An arginine on a helix near the target's N-terminus reaches between the two chains of an antibody Fv and touches both. The target is a DUF6455 domain-containing protein from Yoonia sediminilitoris.

Target sequence: MKPMGEPRKHYWQVLKMANATGTPLQAAFEDGDLGSADFADLITKCQRCPQPEKCSVILDRVRKLPDTPDFCPNRETYARLRRQA

Starting Fv: VH: DVQLQESGPSLVKPSQTLSLTCSVTGDSITSNDWSWIRKFPGNRLEYMGYVDSKGNPYYNPSLKSRISITRDTSKNQYYLDLNSVTTEDTATYYCANDGLDYWGQGTLVTVSA VL: DIVLTQSPATLSVTPGNSVSLSCRASQSSVMILHWYQQKSHESPRLLIKYRSLLMSGIPSRFSGSGSGTDFTLSINSVETEDFGMYFCQQMTEYTSTFGGGTKLEIK

Here is the predicted structure of the unmutated complex.
């Protein structure tokens, strides 16, 4: 699979999921705890999400989640960023 | 690799509709979002809008009343229509994927009486 | 409504010298900040994504930095092939904006 060139949709999915799970993504990026390459990797992994439609439905319906859904390829990274905060 | 090619008229009269085609190869048009950008004389770039992978368009608010971006999945092409043009719409028009890492060569459109 | 202000508008440099190009955002919420080069008669080329990620095939003399509202593209030891326009760009959920550009020219 060659996911090409759509960072906007998946950037916004990454941001929405981080916000919904209480993950301090912007702060981590501004502080250098998450580098530009790591941030790009979050977006790339989101582009390869096995259930992008399910993710969109969840994020449209709820403002807050107790944890990242099991299908999310970024689940482990979000959990790490929450622990480090 | 994804390749994009703009095509359409190089001269359009004021008050007419500017219509351009972007032909996409190397990727399905339904697998990505696709943008139009223009460069004015004086080297200013303006992001015009995009069509998403489902065919929904999104437009720069400054153009919203005049712009239409559509696609034809069977031809793997997407389109720009800009209505009611004036000489201020003279620019080089580019198509690109929405990550803006693959660009067409650009096509100069002159709006002149 | 995010405005990107690039300065200077024109920067004259002798090859071999280093330069820095400024991009200032009207809001501190900009995380997607990319840099493009456009040489005469070419399409824009993506140099740097997400403030500081250098794209494959771009010479290492290019680097990006900055945070908050102030972002910088640096070119160490400018070469003659580097002259042209440079743009910063940000994305929102439904649109995008470019800075006004900096023209890098030979002194």
């Amino acid at each position: 699979m060659k996911p090409m060139g759509e960072p906007r949709k998946h950037y916004w999915q990454v941001l929405k999921m981080a916000n919904a799970t209480g993950t301090p993504l912007q702060a981590a990026f501004e502080d250098g705890d998450l580098g530009s390459a790591d941030f790009a990797d979050l977006i790339t992994k989101c582009q390869r999400c096995p259930q992008p439609e399910k993710c969109s439905v969840i994020l449209d319906r709820v403002r807050k989640l107790p944890d990242t859904p099991d299908f999310c390829p970024n689940r482990e990274t979000y959990a790490r960023l929450r622990r480090q905060a | 690799d994804v390749q994009l090619q703009e095509s359409g008229p190089s001269l359009v009269k004021p008050s007419q509709t500017l219509s351009l085609t972007c032909s996409v190869t190397g990727d399905s048009i339904t697998s990505n979002d696709w943008s139009w950008i223009r460069k004015f004389p004086g080297n200013r770039l303006e992001y015009m809008g995009y069509v998403d992978s489902k065919g929904n368009p999104y437009y720069n608010p400054s153009l919203k009343s005049r712009i239409s971006i559509t696609r034809d999945t069977s031809k793997n092409q997407y389109y720009l229509d800009l209505n009611s043009v004036t000489t201020e719409d003279t620019a080089t028009y580019y198509c690109a994927n929405d990550g803006l890492d693959y660009w067409g060569q650009g096509t100069l459109v002159t709006v002149s009486a | 409504d995010i405005v990107l202000t690039q300065s200077p508008a024109t920067l004259s440099v002798t090859p071999g010298n280093s330069v820095s190009l400024s991009c200032r955002a009207s809001q501190s919420s900009v995380m997607i900040l990319h840099w493009y080069q456009q040489k005469s008669h070419e399409s824009p080329r993506l140099l740097i994504k997400y403030r500081s990620l250098l794209m494959s095939g771009i010479p290492s003399r290019f680097s990006g930095s900055g945070s908050g509202t102030d972002f910088t593209l640096s070119i160490n030891s400018v070469e003659t092939e580097d002259f042209g326009m440079y743009f910063c760009q940000q994305m929102t959920e439904y649109t995008s904006t470019f800075g006004g550009g900096t023209k890098l020219e030979i002194k």

Every structure and binding effect here is a computed prediction, not a measurement. Numbering is sequential along each chain, with no antibody scheme. Binder residues are labelled heavy or light; unlabelled ones, like that arginine, R8, are the target's. Each design is made from the incumbent, the best so far, and its substitutions carry forward only if it takes over.

Design 1, light M55->E with light T95->Y, ranks better than the start and becomes the incumbent. Light 55 has no steady target contact either way, and light 95 keeps its backbone hydrogen bond to R8. Neighbouring light S96 gains a hydrogen bond to R8, so the benefit may be indirect.

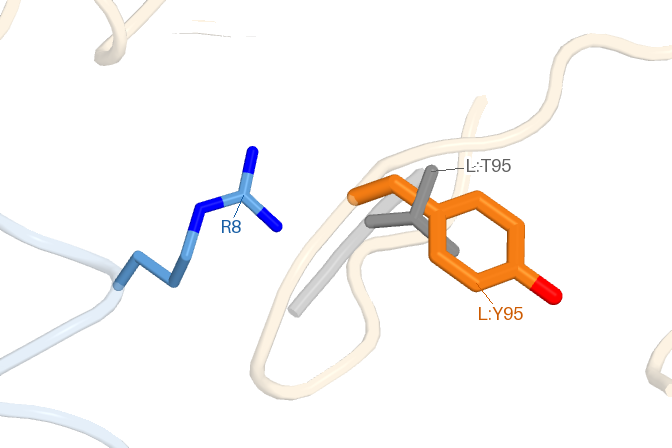
Light T95->Y beside R8, with the old side chain gray, the new one orange and target residues blue. Here and below, any dashes link polar atoms that lie close in one sampled model; the description keeps to bonds found in a majority of the models.

Design 2 pairs light M91->W with light S96->V and underperforms the incumbent in silico. Tryptophan extends the packing from R8 to P7 and Y11, but valine lacks the hydroxyl for serine's bond to R8. Light T92 and light Y95 also lose their backbone bonds to R8, losses that may outweigh the added packing.

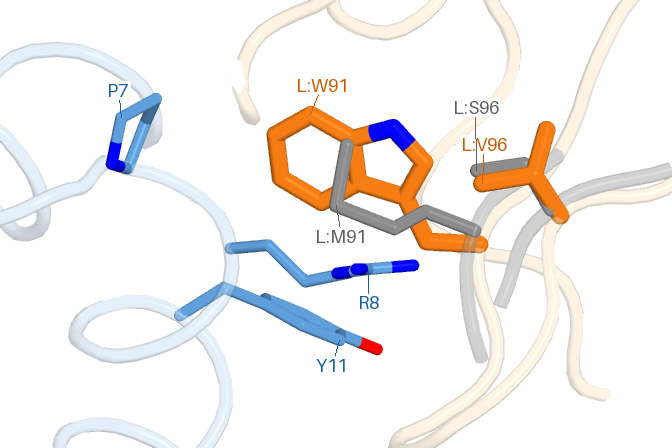
Light M91->W and light S96->V with P7, R8 and Y11.

With light M31->I and light M91->P, design 3 is inferior by the score. The branched isoleucine gives up F29, and light S28 loses its backbone bond to Q26. Proline keeps R8 and adds Y11, though it may constrain the loop.

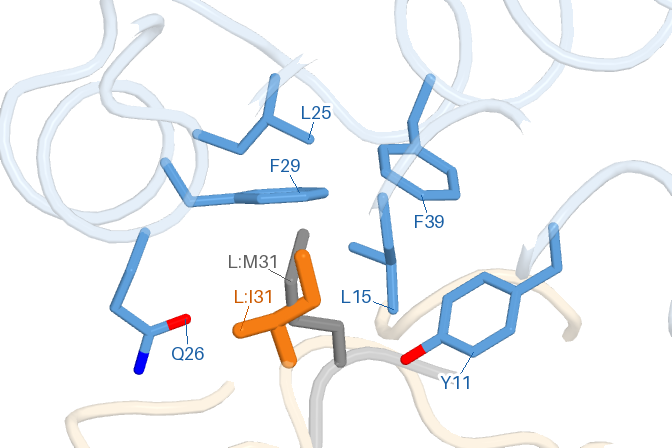
Light M31->I among Y11, L15, L25, Q26, F29 and F39.

Heavy Y102->I and light E93->D leave design 4 about level with the incumbent, which stays. Isoleucine loses the packing on M4, and the shorter aspartate still touches W12 but drops the salt bridge to K16. New contacts from heavy D98 to P7 and the R8 backbone may compensate.

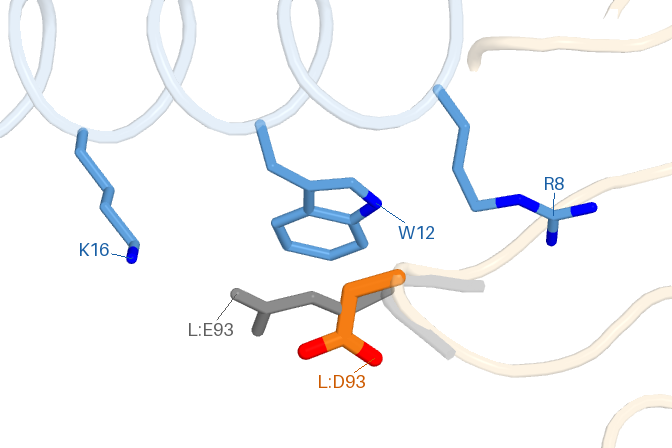
Light E93->D with R8, W12 and K16.

Design 5, carrying heavy D98->Q and light E93->Q, ranks worse. Both glutamines still touch the target, but neutral amides cannot keep the respective salt bridges to R8 and K16. Heavy-chain packing on M4 also thins, so charge may be only part of the cost.

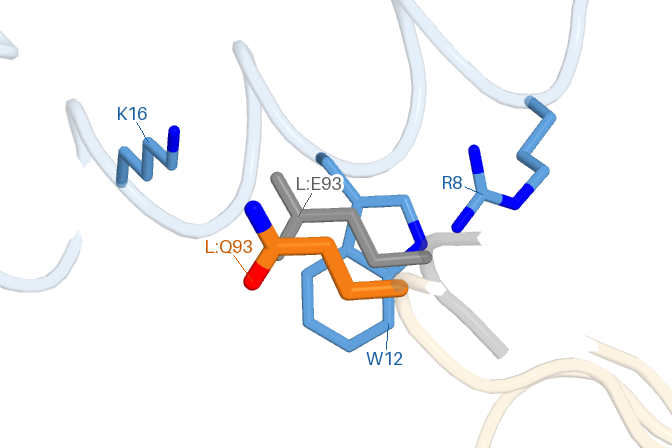
Light E93->Q with R8, W12 and K16.

Heavy S53->V plus light R51->Y makes design 6 underperform in silico. The serine only grazes E6, so the light chain is the likelier cause. Tyrosine preserves arginine's packing on F29 but not its salt bridge to E30, and light G68 loses its backbone bond to E30 too.

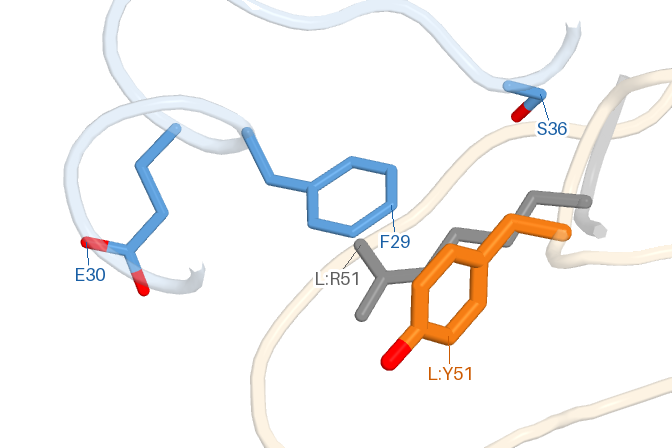
Light R51->Y with F29, E30 and S36.

Design 7 combines heavy D33->I with light R51->F and ranks far worse. No reliable complex emerges, so its contacts cannot be read. The substitutions remove an acid near E6 and, again, the positive partner of E30; their shares of the loss are unknown.

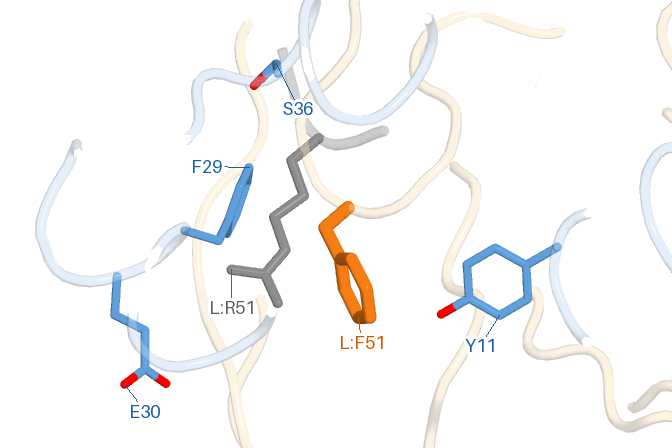
Light R51->F with Y11, F29, E30 and S36.

Heavy D98->Y and light R51->E render design 8 far inferior by the score. Its placement is likewise uncertain. Plausibly, it suffers from removing the acid that pairs with R8 while setting a negative charge where E30 previously meets a positive one.

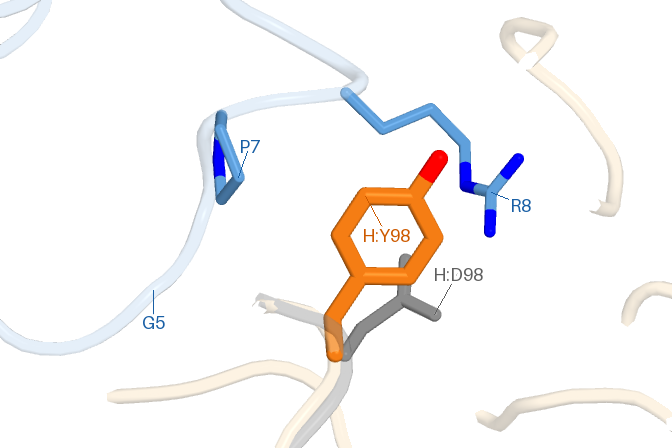
Heavy D98->Y, laid onto the earlier design's pose, with G5, P7 and R8.

Design 9, light M91->W with light T92->N, outperforms the incumbent in silico and replaces it. Where methionine packs only on R8, the broad indole also covers P7 and Y11, and the residue gains a backbone bond to W12. Asparagine keeps threonine's backbone bond to W12 but not to R8. Heavy D33 gains salt bridges to R8 and K9. The contrast with design 2 suggests that the substitution accompanying the tryptophan matters.

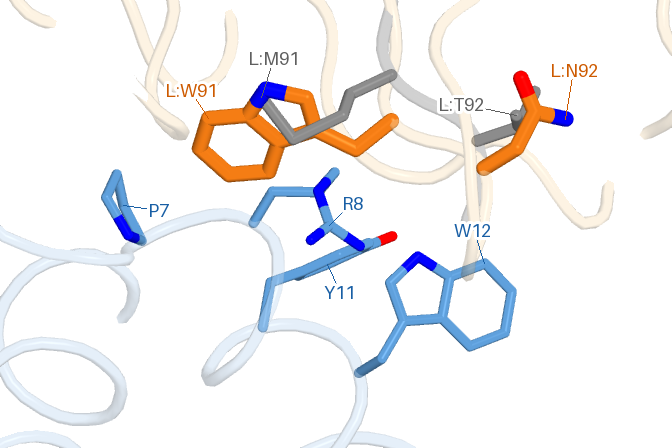
Light M91->W and light T92->N with P7, R8, Y11 and W12.

Design 10 introduces heavy W34->H and light Y94->E, and ranks worse. The smaller histidine loses tryptophan's contact with M4, and heavy V2 and heavy N97 let go of it too. Light Y94 only brushes R8 and the glutamate makes no steady contact, so uncovering the hydrophobic M4 seems the likelier cost.

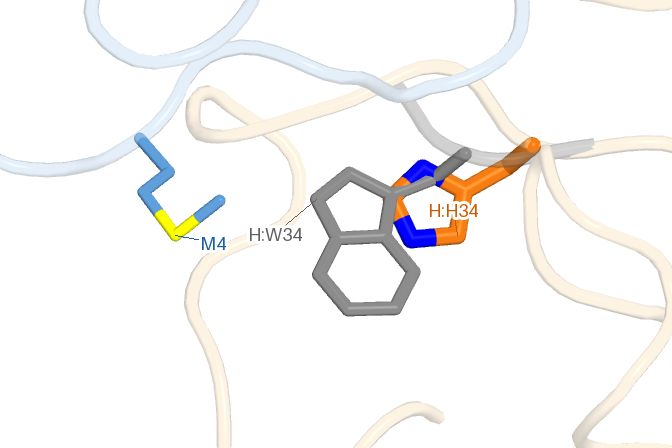
Heavy W34->H beside M4.

With heavy D33->R and light I32->A, design 11 is superior by the score and takes over. Arginine ends the like-charge approach to E6 and packs on K9, but forfeits the salt bridges to R8 and K9 and sits near R8's positive charge. Alanine gives up F29 and F39, stays on Y11 and adds a backbone bond to it. Light Y50 regains F39, while heavy Y47 and light N92 gain bonds to R8. The smaller side chain may let the loops settle closer, but neither substitution is tested alone.

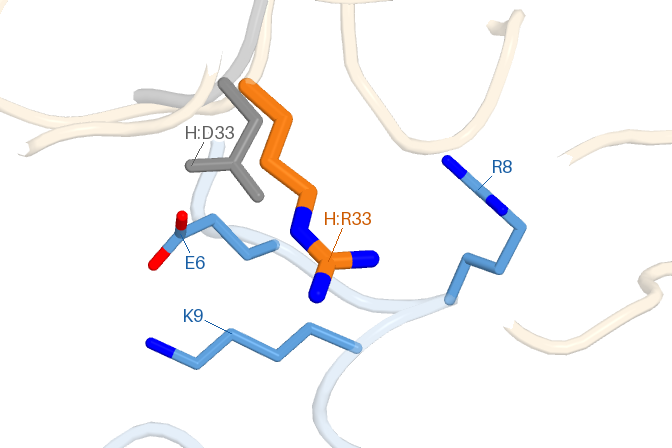
Heavy D33->R with E6, R8 and K9.

Design 12, light S28->G with light Y95->A, ranks far worse. Their respective backbone bonds to Q26 and R8 disappear and the binder shifts, leaving the alanine faintly touching P66. These side chains may help hold their loops in shape.

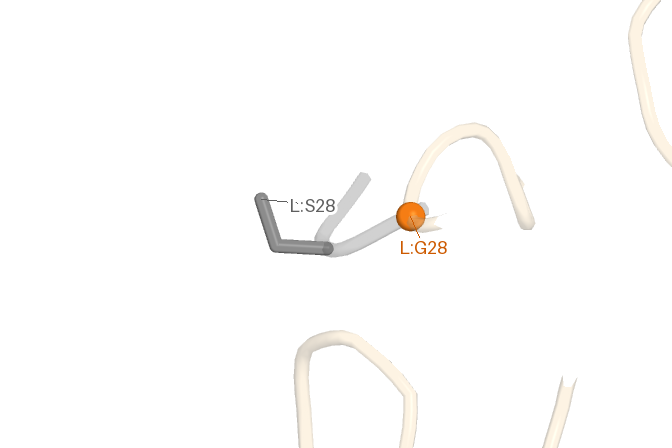
Light S28->G, with the old binder laid onto the new pose and no target residue close enough to draw.

Light S29->R and light E93->R make design 13 underperform severely in silico. No dependable arrangement is predicted. The serine only skims Y11 and Q26, whereas the glutamate pairs with K16, so charge reversal is a reasonable suspect, although added bulk at light 29 could contribute.

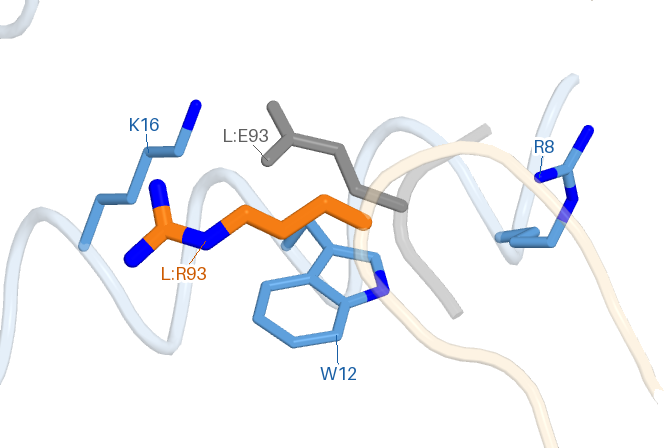
Light E93->R, laid onto the earlier design's pose, with R8, W12 and K16.

Design 14 carries light S28->R and light S96->A and ranks about the same, so the incumbent stays. Arginine keeps the backbone bond to Q26, which evidently does not require serine. Light 96 is by now marginal to R8 with either side chain.

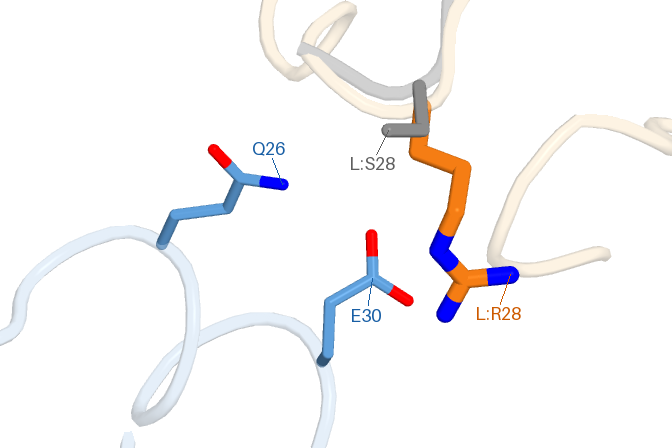
Light S28->R with Q26 and E30.

Light N92->G with light Y94->L leaves design 15 essentially unchanged by the score, and neither is kept. Glycine retains the backbone bonds to R8 and W12, suggesting that the asparagine side chain is dispensable. Leucine, like tyrosine, scarcely reaches R8.

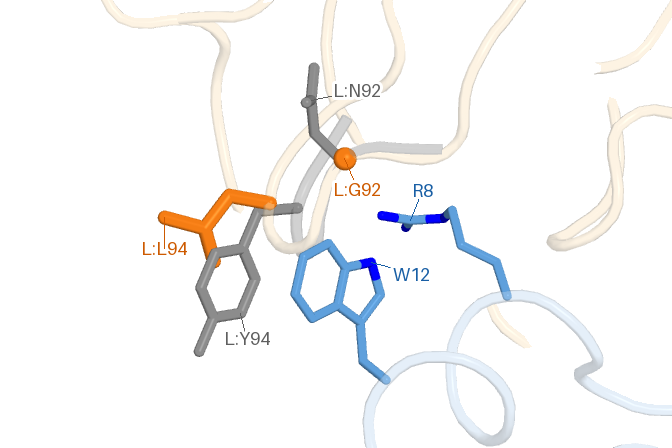
Light N92->G and light Y94->L with R8 and W12.

Design 16, light S29->G with light W91->M, roughly ties in silico and is not adopted. Light 29 remains peripheral. Methionine loses P7 but keeps R8, Y11 and the backbone bond to W12, so tryptophan appears inessential in this background.

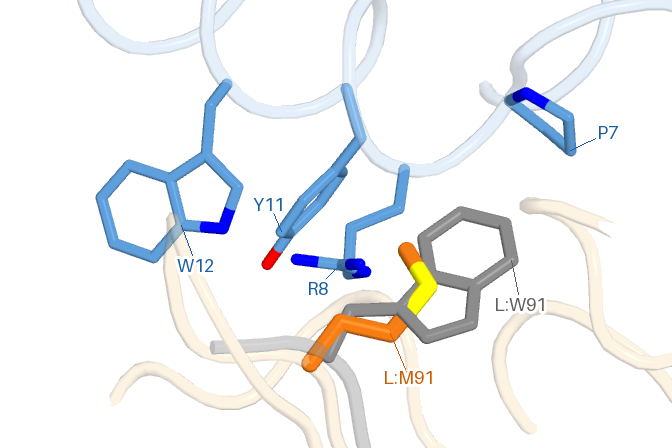
Light W91->M with P7, R8, Y11 and W12.

Design 17 joins heavy Y50->A to light Y50->F and is far inferior by the score. Phenylalanine preserves the backbone bond to S36 and the packing on F39, A40 and I43. Alanine loses the ring that lies against R8, which points to the heavy substitution without isolating it.

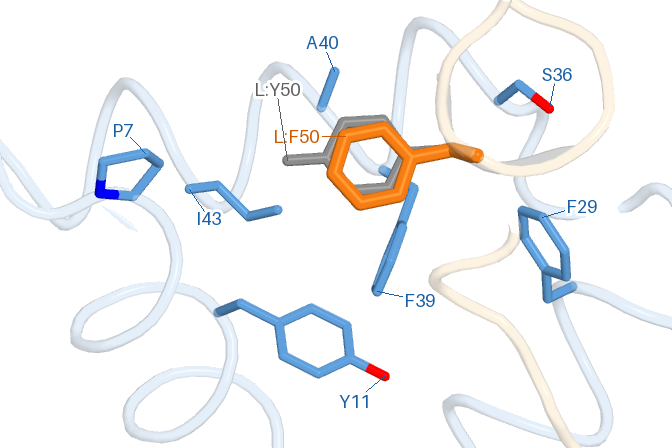
Light Y50->F with target residues including S36, F39, A40 and I43.

The overall best is design 11, which ranks far better than the start and has a confidently predicted interface. It carries heavy D33->R, light I32->A, light M55->E, light M91->W, light T92->N and light T95->Y.

Final Fv: VH: DVQLQESGPSLVKPSQTLSLTCSVTGDSITSNRWSWIRKFPGNRLEYMGYVDSKGNPYYNPSLKSRISITRDTSKNQYYLDLNSVTTEDTATYYCANDGLDYWGQGTLVTVSA VL: DIVLTQSPATLSVTPGNSVSLSCRASQSSVMALHWYQQKSHESPRLLIKYRSLLESGIPSRFSGSGSGTDFTLSINSVETEDFGMYFCQQWNEYYSTFGGGTKLEIK

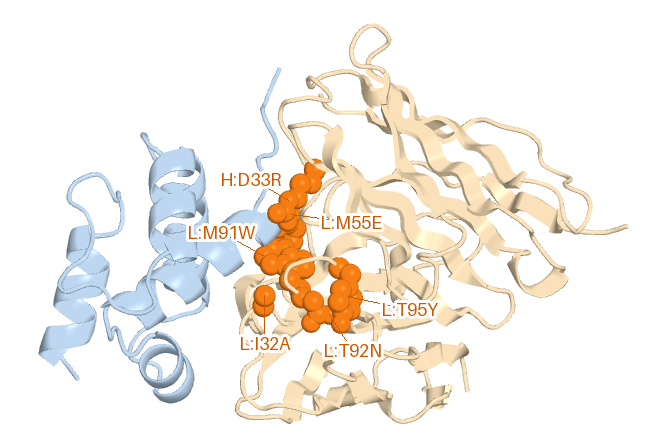
The whole final complex, target pale blue and binder pale orange, with side chains that differ from the start as orange spheres.

The predictions favor, above all, a binder that surrounds R8: an acid at heavy 98 to pair with its charge, an aromatic ring at heavy 50 to lie against it, and backbone hydrogen bonds from light 92, 93 and 95. They also favor complementary charges further out, with light R51 facing E30 and an acid at light 93 near W12 and K16.

The hydrophobic surfaces appear best served by heavy W34 on M4, light M31 on L15, F29 and F39, an aromatic at light 50 over F39, A40 and I43, and tryptophan or methionine at light 91. Alanine at light 32 is favored together with arginine at heavy 33.

Because substitutions come in pairs, these preferences remain inferences. With that caution, the predictions argue against neutralizing or reversing the charges at heavy 98, light 51 and light 93, shrinking the aromatics at heavy 34 and heavy 50, or trimming light 28 and light 95 together.